Designing a minibinder for EngB

The site on EngB, a probable GTP-binding protein from Solibacter usitatus, mixes positive and negative charges with small polar groups and exposed hydrocarbon. A binder must displace water from this uneven surface and offer each part something in return. Structures and outcomes here come from structure prediction, so every effect on binding is an informed guess rather than a measurement.

Target sequence: MSSLKAEFVVSSGKPDTFPSDRLPEIAFLGRSNVGKSSLINALTGHKKLAFTSNTPGRTQTINFYRVDEKFYLVDLPGYGYARVPAGFAEQWKVLIEHYLEFRETLKFSCLILDTRRGWMEKDLDLKRWLDHHGRPYLVVATKTDKLNQSEQERGLRAIRQEGVEPLPFSALSGRGVREIWQAITTTLQAR

Starting binder, 63 residues: MVEKVIEIFRKLIEKGFNPDDEEFVEKFIEELRKYFDLDDDEIYDKVLDAFWDLRAEYRRRRR

Backbone model:
Amino acid sequence: MSSLKAEFVVSSGKPDTFPSDRLPEIAFLGRSNVGKSSLINALTGHKKLAFTSNTPGRTQTINFYRVDEKFYLVDLPGYGYARVPAGFAEQWKVLIEHYLEFRETLKFSCLILDTRRGWMEKDLDLKRWLDHHGRPYLVVATKTDKLNQSEQERGLRAIRQEGVEPLPFSALSGRGVREIWQAITTTLQAR
Amino acid sequence: MVEKVIEIFRKLIEKGFNPDDEEFVEKFIEELRKYFDLDDDEIYDKVLDAFWDLRAEYRRRRR
């Protein structure tokens, strides 16, 4: 997988500031520090394209990265911080659910889990929301390289208990990169 | 910490392992755990950053 022509375009906190060029979008969801930025960087072959913006209490934004001028990788703000100002969690929820529900150009989301930790409550809340609204998603199990074979099998099995087949991923080895790109390419060609 | 990461990476290269293979990564992590708590996400991220640089350098030399 060679490096792609990928570039940061905009960081948007309001729907009327999202890109208007009608290019397809693939979104990335996950807890803060789950490895979402590393996943995006591994997919594009760029070490520092996506960055971790995990400052609790700051206005949350959605980051748009355009690939080959043909589609976007969309980095949604992370969740799961235990201590946030009043109203912060609701503002995050309003922005993200609006994007996921109403963004016409969104093709599917990657819901990202740390393989060792598996499903946490806020991950399950988001999964239930996506299932309820019929929004397509892949579950990606990151950081598989941190685990020996037995630990990986146990972690993946736990993720499967919620009725999904996780796609194992490692930013170190590149495991999963080809499969995620196949899903993206298939989706873009079908529409 | 970076010096030890570099040392381990290069020793695996000397033993004939290829950093593009999953086996390399498995052995790399196994050795690193002797020196670092890779369950700490900050440590893991620094290892990932160093690994990317080292593998890029390896690839440039191999063409």

Each round is compared with the reference, the best design so far. Residues belong to the binder unless marked as the target's.

Round 1. Problem: What does D49->E/R55->I do in helix 3? Solution: Predicted affinity is lower. The longer E49 trades a salt bridge with target K47 for one with target K48. Isoleucine has no side-chain donor to continue R55's hydrogen bond to the backbone of target L172. Either change could be responsible.

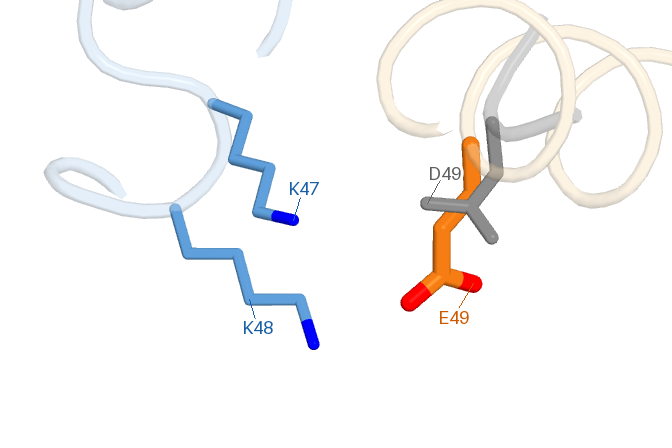
D49->E near target K47 and K48, with the old side chain gray, the new one orange and target residues blue. Here and below, any dashes link polar atoms that lie close in one sampled model; the description keeps to bonds found in a majority of the models.

Round 2. Problem: How does E22->L/L38->Y/D41->Y fare? Solution: The calculation strongly disfavors it and finds no reliable pose. In the reference, E22 grazes target S173 and R175, the backbone of loop residue L38 bonds to target K146, and D41 forms salt bridges with target K143 and K146. Losing two acids beside positive groups while adding bulk is a plausible cause.

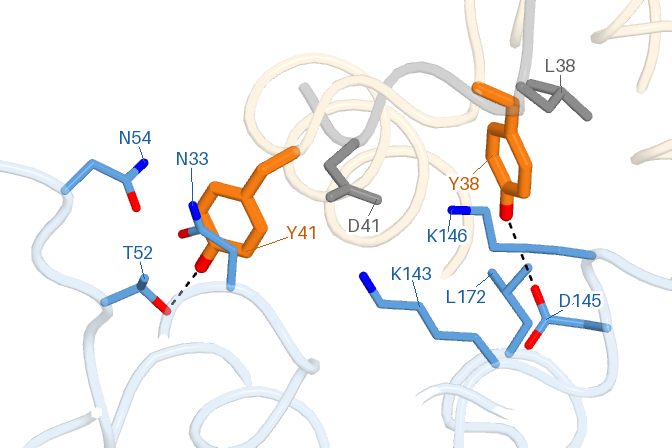
D41->Y and L38->Y with nearby target residues, including K143, D145 and K146.

Round 3. Problem: What follows from V25->G/R55->A? Solution: The modelled interaction gets much weaker, and the binder's placement is uncertain. V25, in helix 2, rests against target L172 and S173. Glycine removes that cover and tends to destabilize helices, while alanine cannot supply R55's hydrogen bond.

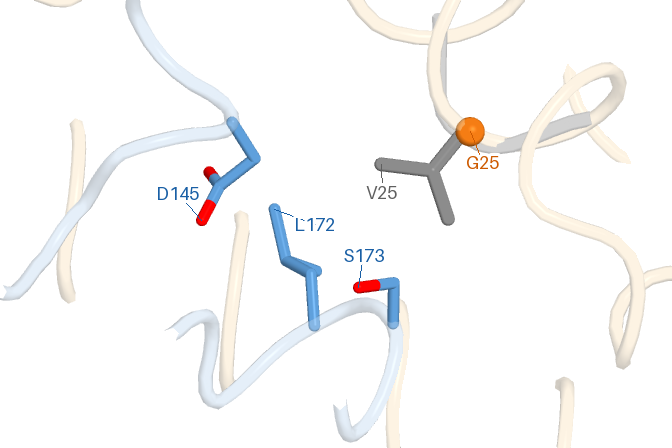
V25->G, laid onto the reference pose, beside target D145, L172 and S173.

Round 4. Problem: What is the effect of E22->D/L38->Q? Solution: The predicted effect is negative, with no dependable pose. E22 meets the target only marginally, and L38 bonds through its backbone, which glutamine shares. These contacts do not explain the result.

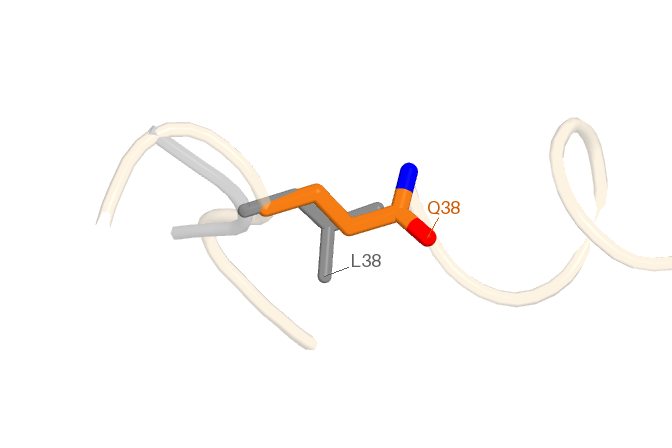
L38->Q, with no target residue close enough to be drawn.

Round 5. Problem: How does D41->S/L48->N compare? Solution: It underperforms badly in silico, and its pose is unresolved. Serine lacks the charge that pairs D41 with target K143 and K146. Asparagine is more polar than L48, which lies against target A171 and L172, so both parts of helix 3 may lose their hold.

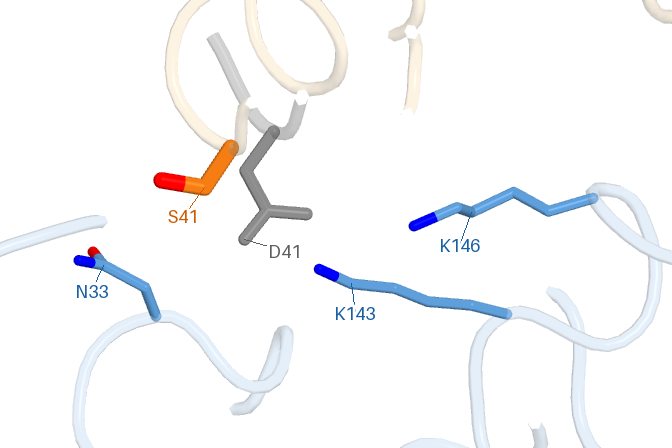
D41->S near target N33, K143 and K146.

Round 6. Problem: What happens with L48->Q/F51->Y? Solution: Predicted affinity is higher, and this becomes the reference. Q48 gives up contact with target A171 but stays against target L172, and its amide hydrogen-bonds to target S38. Y51 covers target L172 as F51 did, and F28 takes over from Y44 against that leucine. Glutamine seems long enough to combine packing with a polar bond.

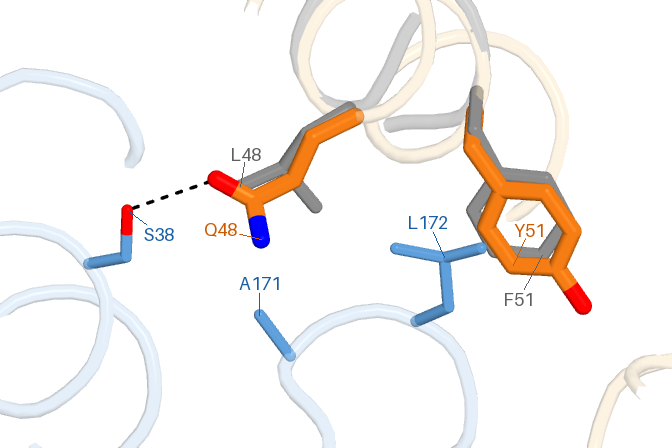
L48->Q and F51->Y beside target S38, A171 and L172.

Round 7. Problem: Where does K15->E/E26->K/Y51->F lead? Solution: The modelled interaction gets weaker. Position 15, in helix 1, has no lasting target contact, K26 loses E26's slight touch on target Q149, and F51 still covers target L172. Elsewhere, F28 leaves target L172 and W52 leaves target G45 and H46. That lost packing may matter, but it cannot be traced to one replacement.

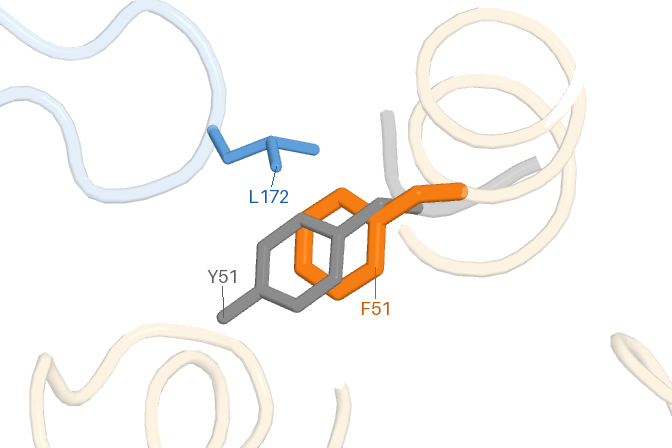
Y51->F next to target L172.

Round 8. Problem: What comes of D21->S/R55->K/A56->E/R63->Q? Solution: The calculation favors it, and all four replacements are carried forward. S21 now brushes target S173. K55 bonds to the backbone of target L172, whereas R55 in the reference reaches that of target A171 too. Positions 56 and 63 make no persistent target contact, and the source of the gain is unclear.

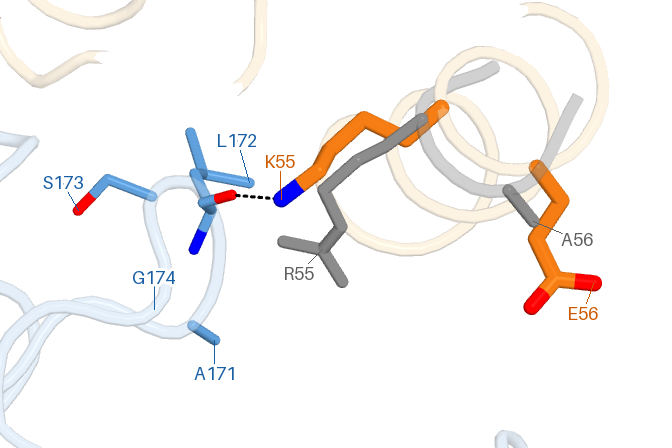
R55->K and A56->E near target A171, L172, S173 and G174.

Round 9. Problem: How does the design respond to L38->R/K55->R? Solution: Predicted affinity is much lower. R38 keeps its backbone bond to target K146, and both it and R33 gain salt bridges with target E151. R55 regains its bond to target A171. However, R38 brings positive charge close to target R116, and that repulsion may outweigh the added bonds.

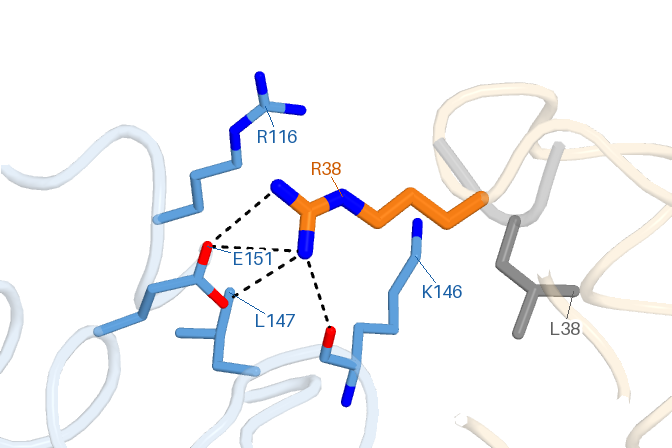
L38->R among target R116, K146, L147 and E151.

Round 10. Problem: What does E26->Q/Y51->F change? Solution: Predicted affinity is about the same, so the reference stands. Q26 drops the faint contact with target Q149, and either ring at 51 lies against target L172. The tyrosine hydroxyl appears dispensable, which hints that Q48 matters more in round 6.

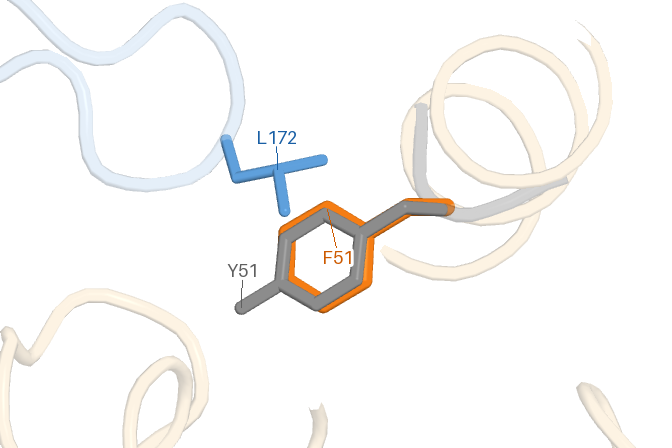
Y51->F alongside target L172.

Round 11. Problem: How does D20->E/E26->S/L38->V perform? Solution: It outperforms the reference in silico and replaces it. V38 keeps the backbone bond to target K146 and now also packs against that lysine, while D39 adds a backbone bond to it. Position 20 still skims target S173, and S26 leaves target Q149. The compact valine may let the loop settle closer, though its effect is not isolated.

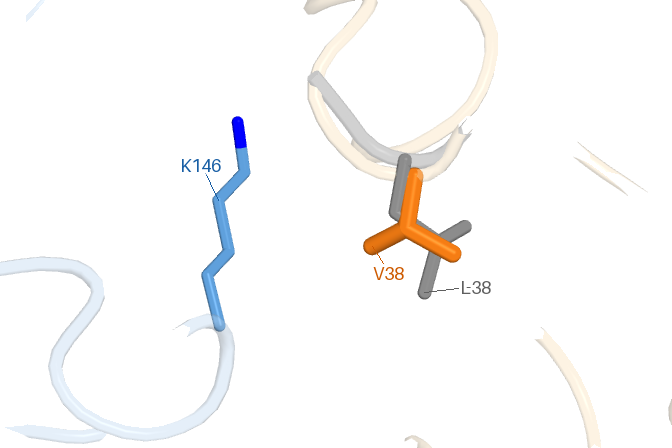
L38->V beside target K146.

Round 12. Problem: What results from V25->I/I29->R/R33->I/D49->M? Solution: The predicted effect is strongly negative, and no trustworthy pose emerges. In the reference, V25 and I29 both cover target L172, R33 bonds to the backbone of target K146, and D49 pairs with target K47. The variant puts bulk and charge into the nonpolar patch and removes two polar partners, any of which could hurt.

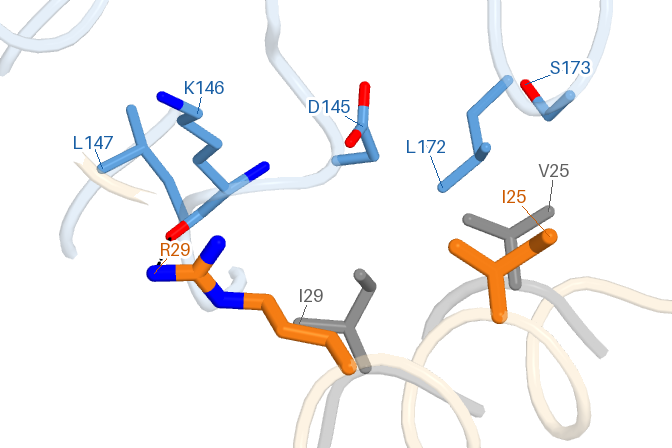
V25->I and I29->R near target D145, K146, L147, L172 and S173.

Round 13. Problem: What about F28->L/Y44->Q/Q63->L? Solution: The modelled interaction gets far weaker, leaving the pose in doubt. Y44, in helix 3, lies across target K143, D145 and K146 and hydrogen-bonds to the aspartate. Glutamine offers neither a broad ring nor a charge in its place, which may be costly. F28 only grazes target L172 but could also support the fold, and Q63 has no stable target contact.

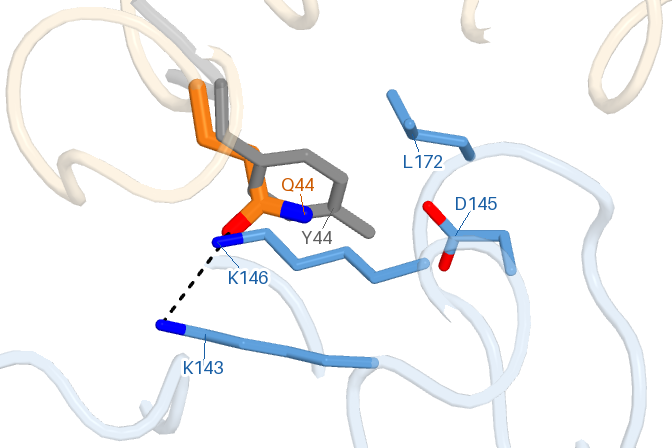
Y44->Q with target K143, D145, K146 and L172.

Round 14. Problem: What does S21->T/Y44->D bring? Solution: The predicted effect is positive, making this the new reference. D44 exchanges tyrosine's hydrogen bond for salt bridges with target K143 and K146, which apparently outweigh its closeness to the negative target D145. T21 brushes target S173 as before. F28 packs against target L172 and D49 against target K47, although D39 loses its packing on target R116 and its backbone bond to target K146.

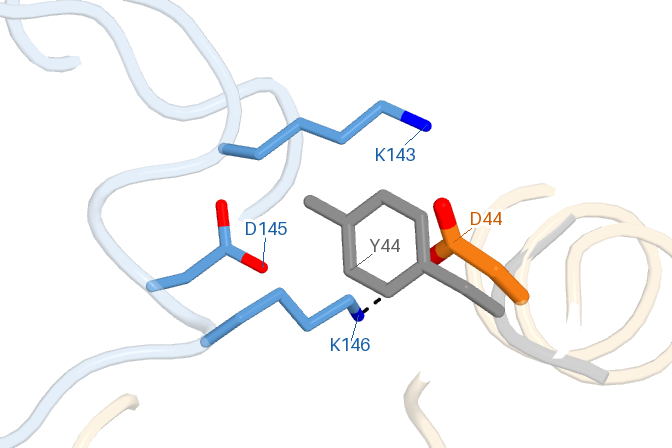
Y44->D among target K143, D145 and K146.

Round 15. Problem: How does D44->N/D53->E turn out? Solution: It is heavily disfavored by the calculation. N44 has nearly aspartate's shape but no charge, and a hydrogen bond to target K146 replaces both salt bridges. E53 still pairs with target K47, but D49 loses its own bridge to that lysine and W52 leaves target A42. The missing charge at 44 is a likely contributor.

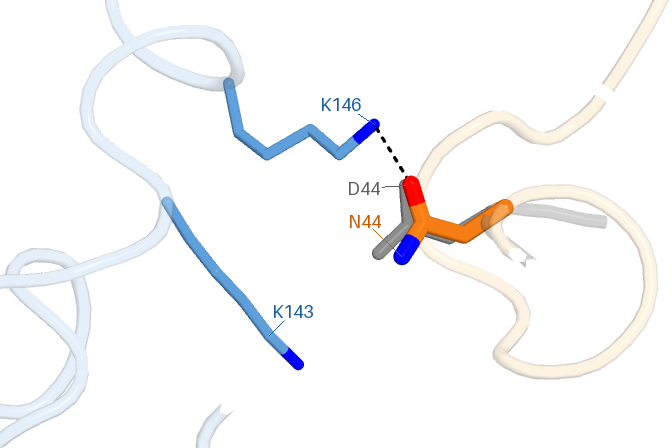
D44->N facing target K143 and K146.

Round 16. Problem: What is the outcome of R33->D/D39->E? Solution: Predicted affinity is lower. The short, acidic D33 cannot donate R33's hydrogen bond to the backbone of target K146. E39 preserves the salt bridge with target R116, but F28 slips off target L172 and D44 loses its bridge to target K143. Extra negative charge thus seems no automatic benefit, even near lysines.

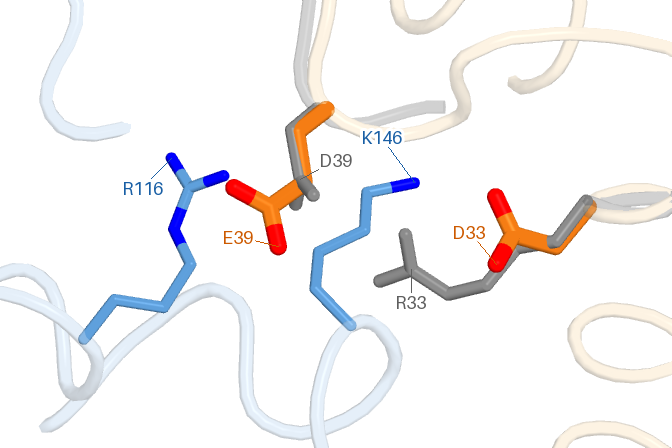
D39->E and R33->D near target R116 and K146.

Round 17. Problem: How does P19->M/D39->M/Q48->P/Y51->Q fare? Solution: It underperforms by a wide margin in silico, without a credible pose. Methionine cannot keep D39's salt bridge with target R116. Proline removes the amide that bonds to target S38 and may kink helix 3. Q51 lacks the ring covering target L172, which P19 also touches lightly. The causes cannot be separated.

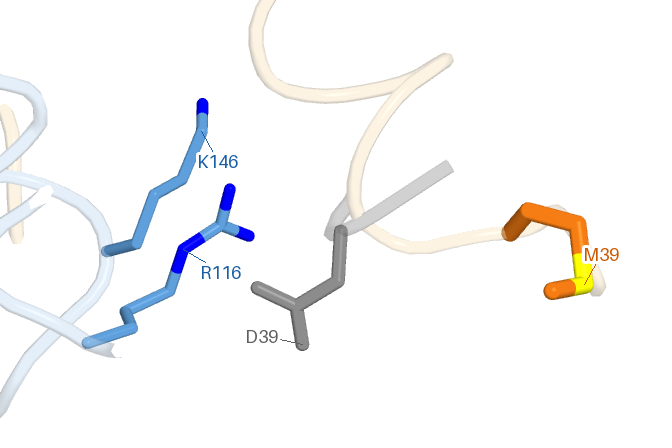
D39->M, laid onto the reference pose, near target R116 and K146.

Round 18. Problem: What happens with E20->K/D53->N? Solution: The modelled interaction gets weaker. K20 skims target S173 just as E20 does. Neutral N53 reduces the salt bridge with target K47 to a hydrogen bond, while D49 loses its backbone bond to that lysine and W52 leaves target A42. Both replacements make the binder less negative, which may suit this basic site poorly.

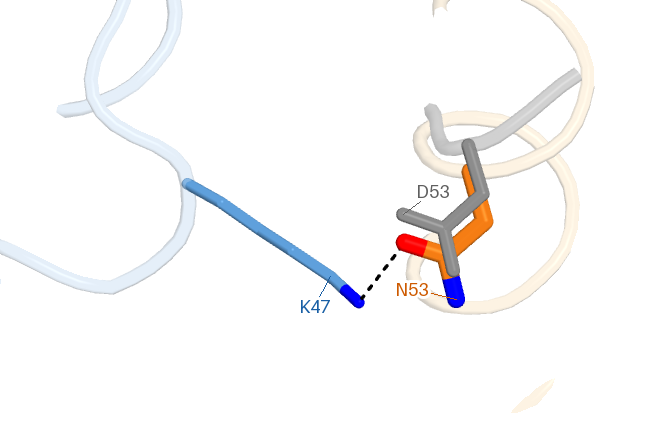
D53->N beside target K47.

The best design is that of round 14, which also carries the gains of rounds 6, 8 and 11. It has a confidently modelled interface and far outperforms the start in silico.

Final binder: MVEKVIEIFRKLIEKGFNPETEEFVSKFIEELRKYFDVDDDEIDDKVQDAYWDLKEEYRRRRQ

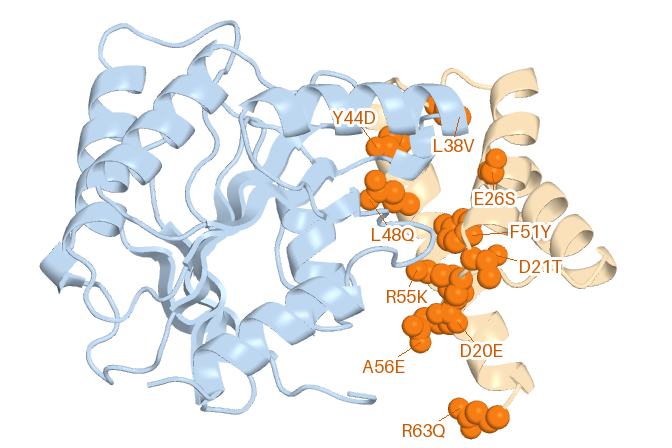
The whole final complex, with the target pale blue, the binder pale orange and side chains that differ from the start as orange spheres.

The predictions favor a nonpolar cover for target L172, built from V25, F28, I29 and an aromatic ring at 51, with W52 spread over target N41, A42 and G45 to K47. They favor acids at the basic residues: D44 for target K143 and K146, D39 for target R116, and D49 and D53 for target K47. Polar bonds complete the interface, from Q48 to target S38, E22 to target S173, and R33 and K55 to the backbones of target K146 and L172, respectively. A compact nonpolar residue appears to suit position 38.

The calculations argue against neutral amides at 44 or 53, positive charge at 38, removing the acid at 41, and stripping or charging the cover over target L172. Since every round combines replacements, these preferences for single positions remain inferences.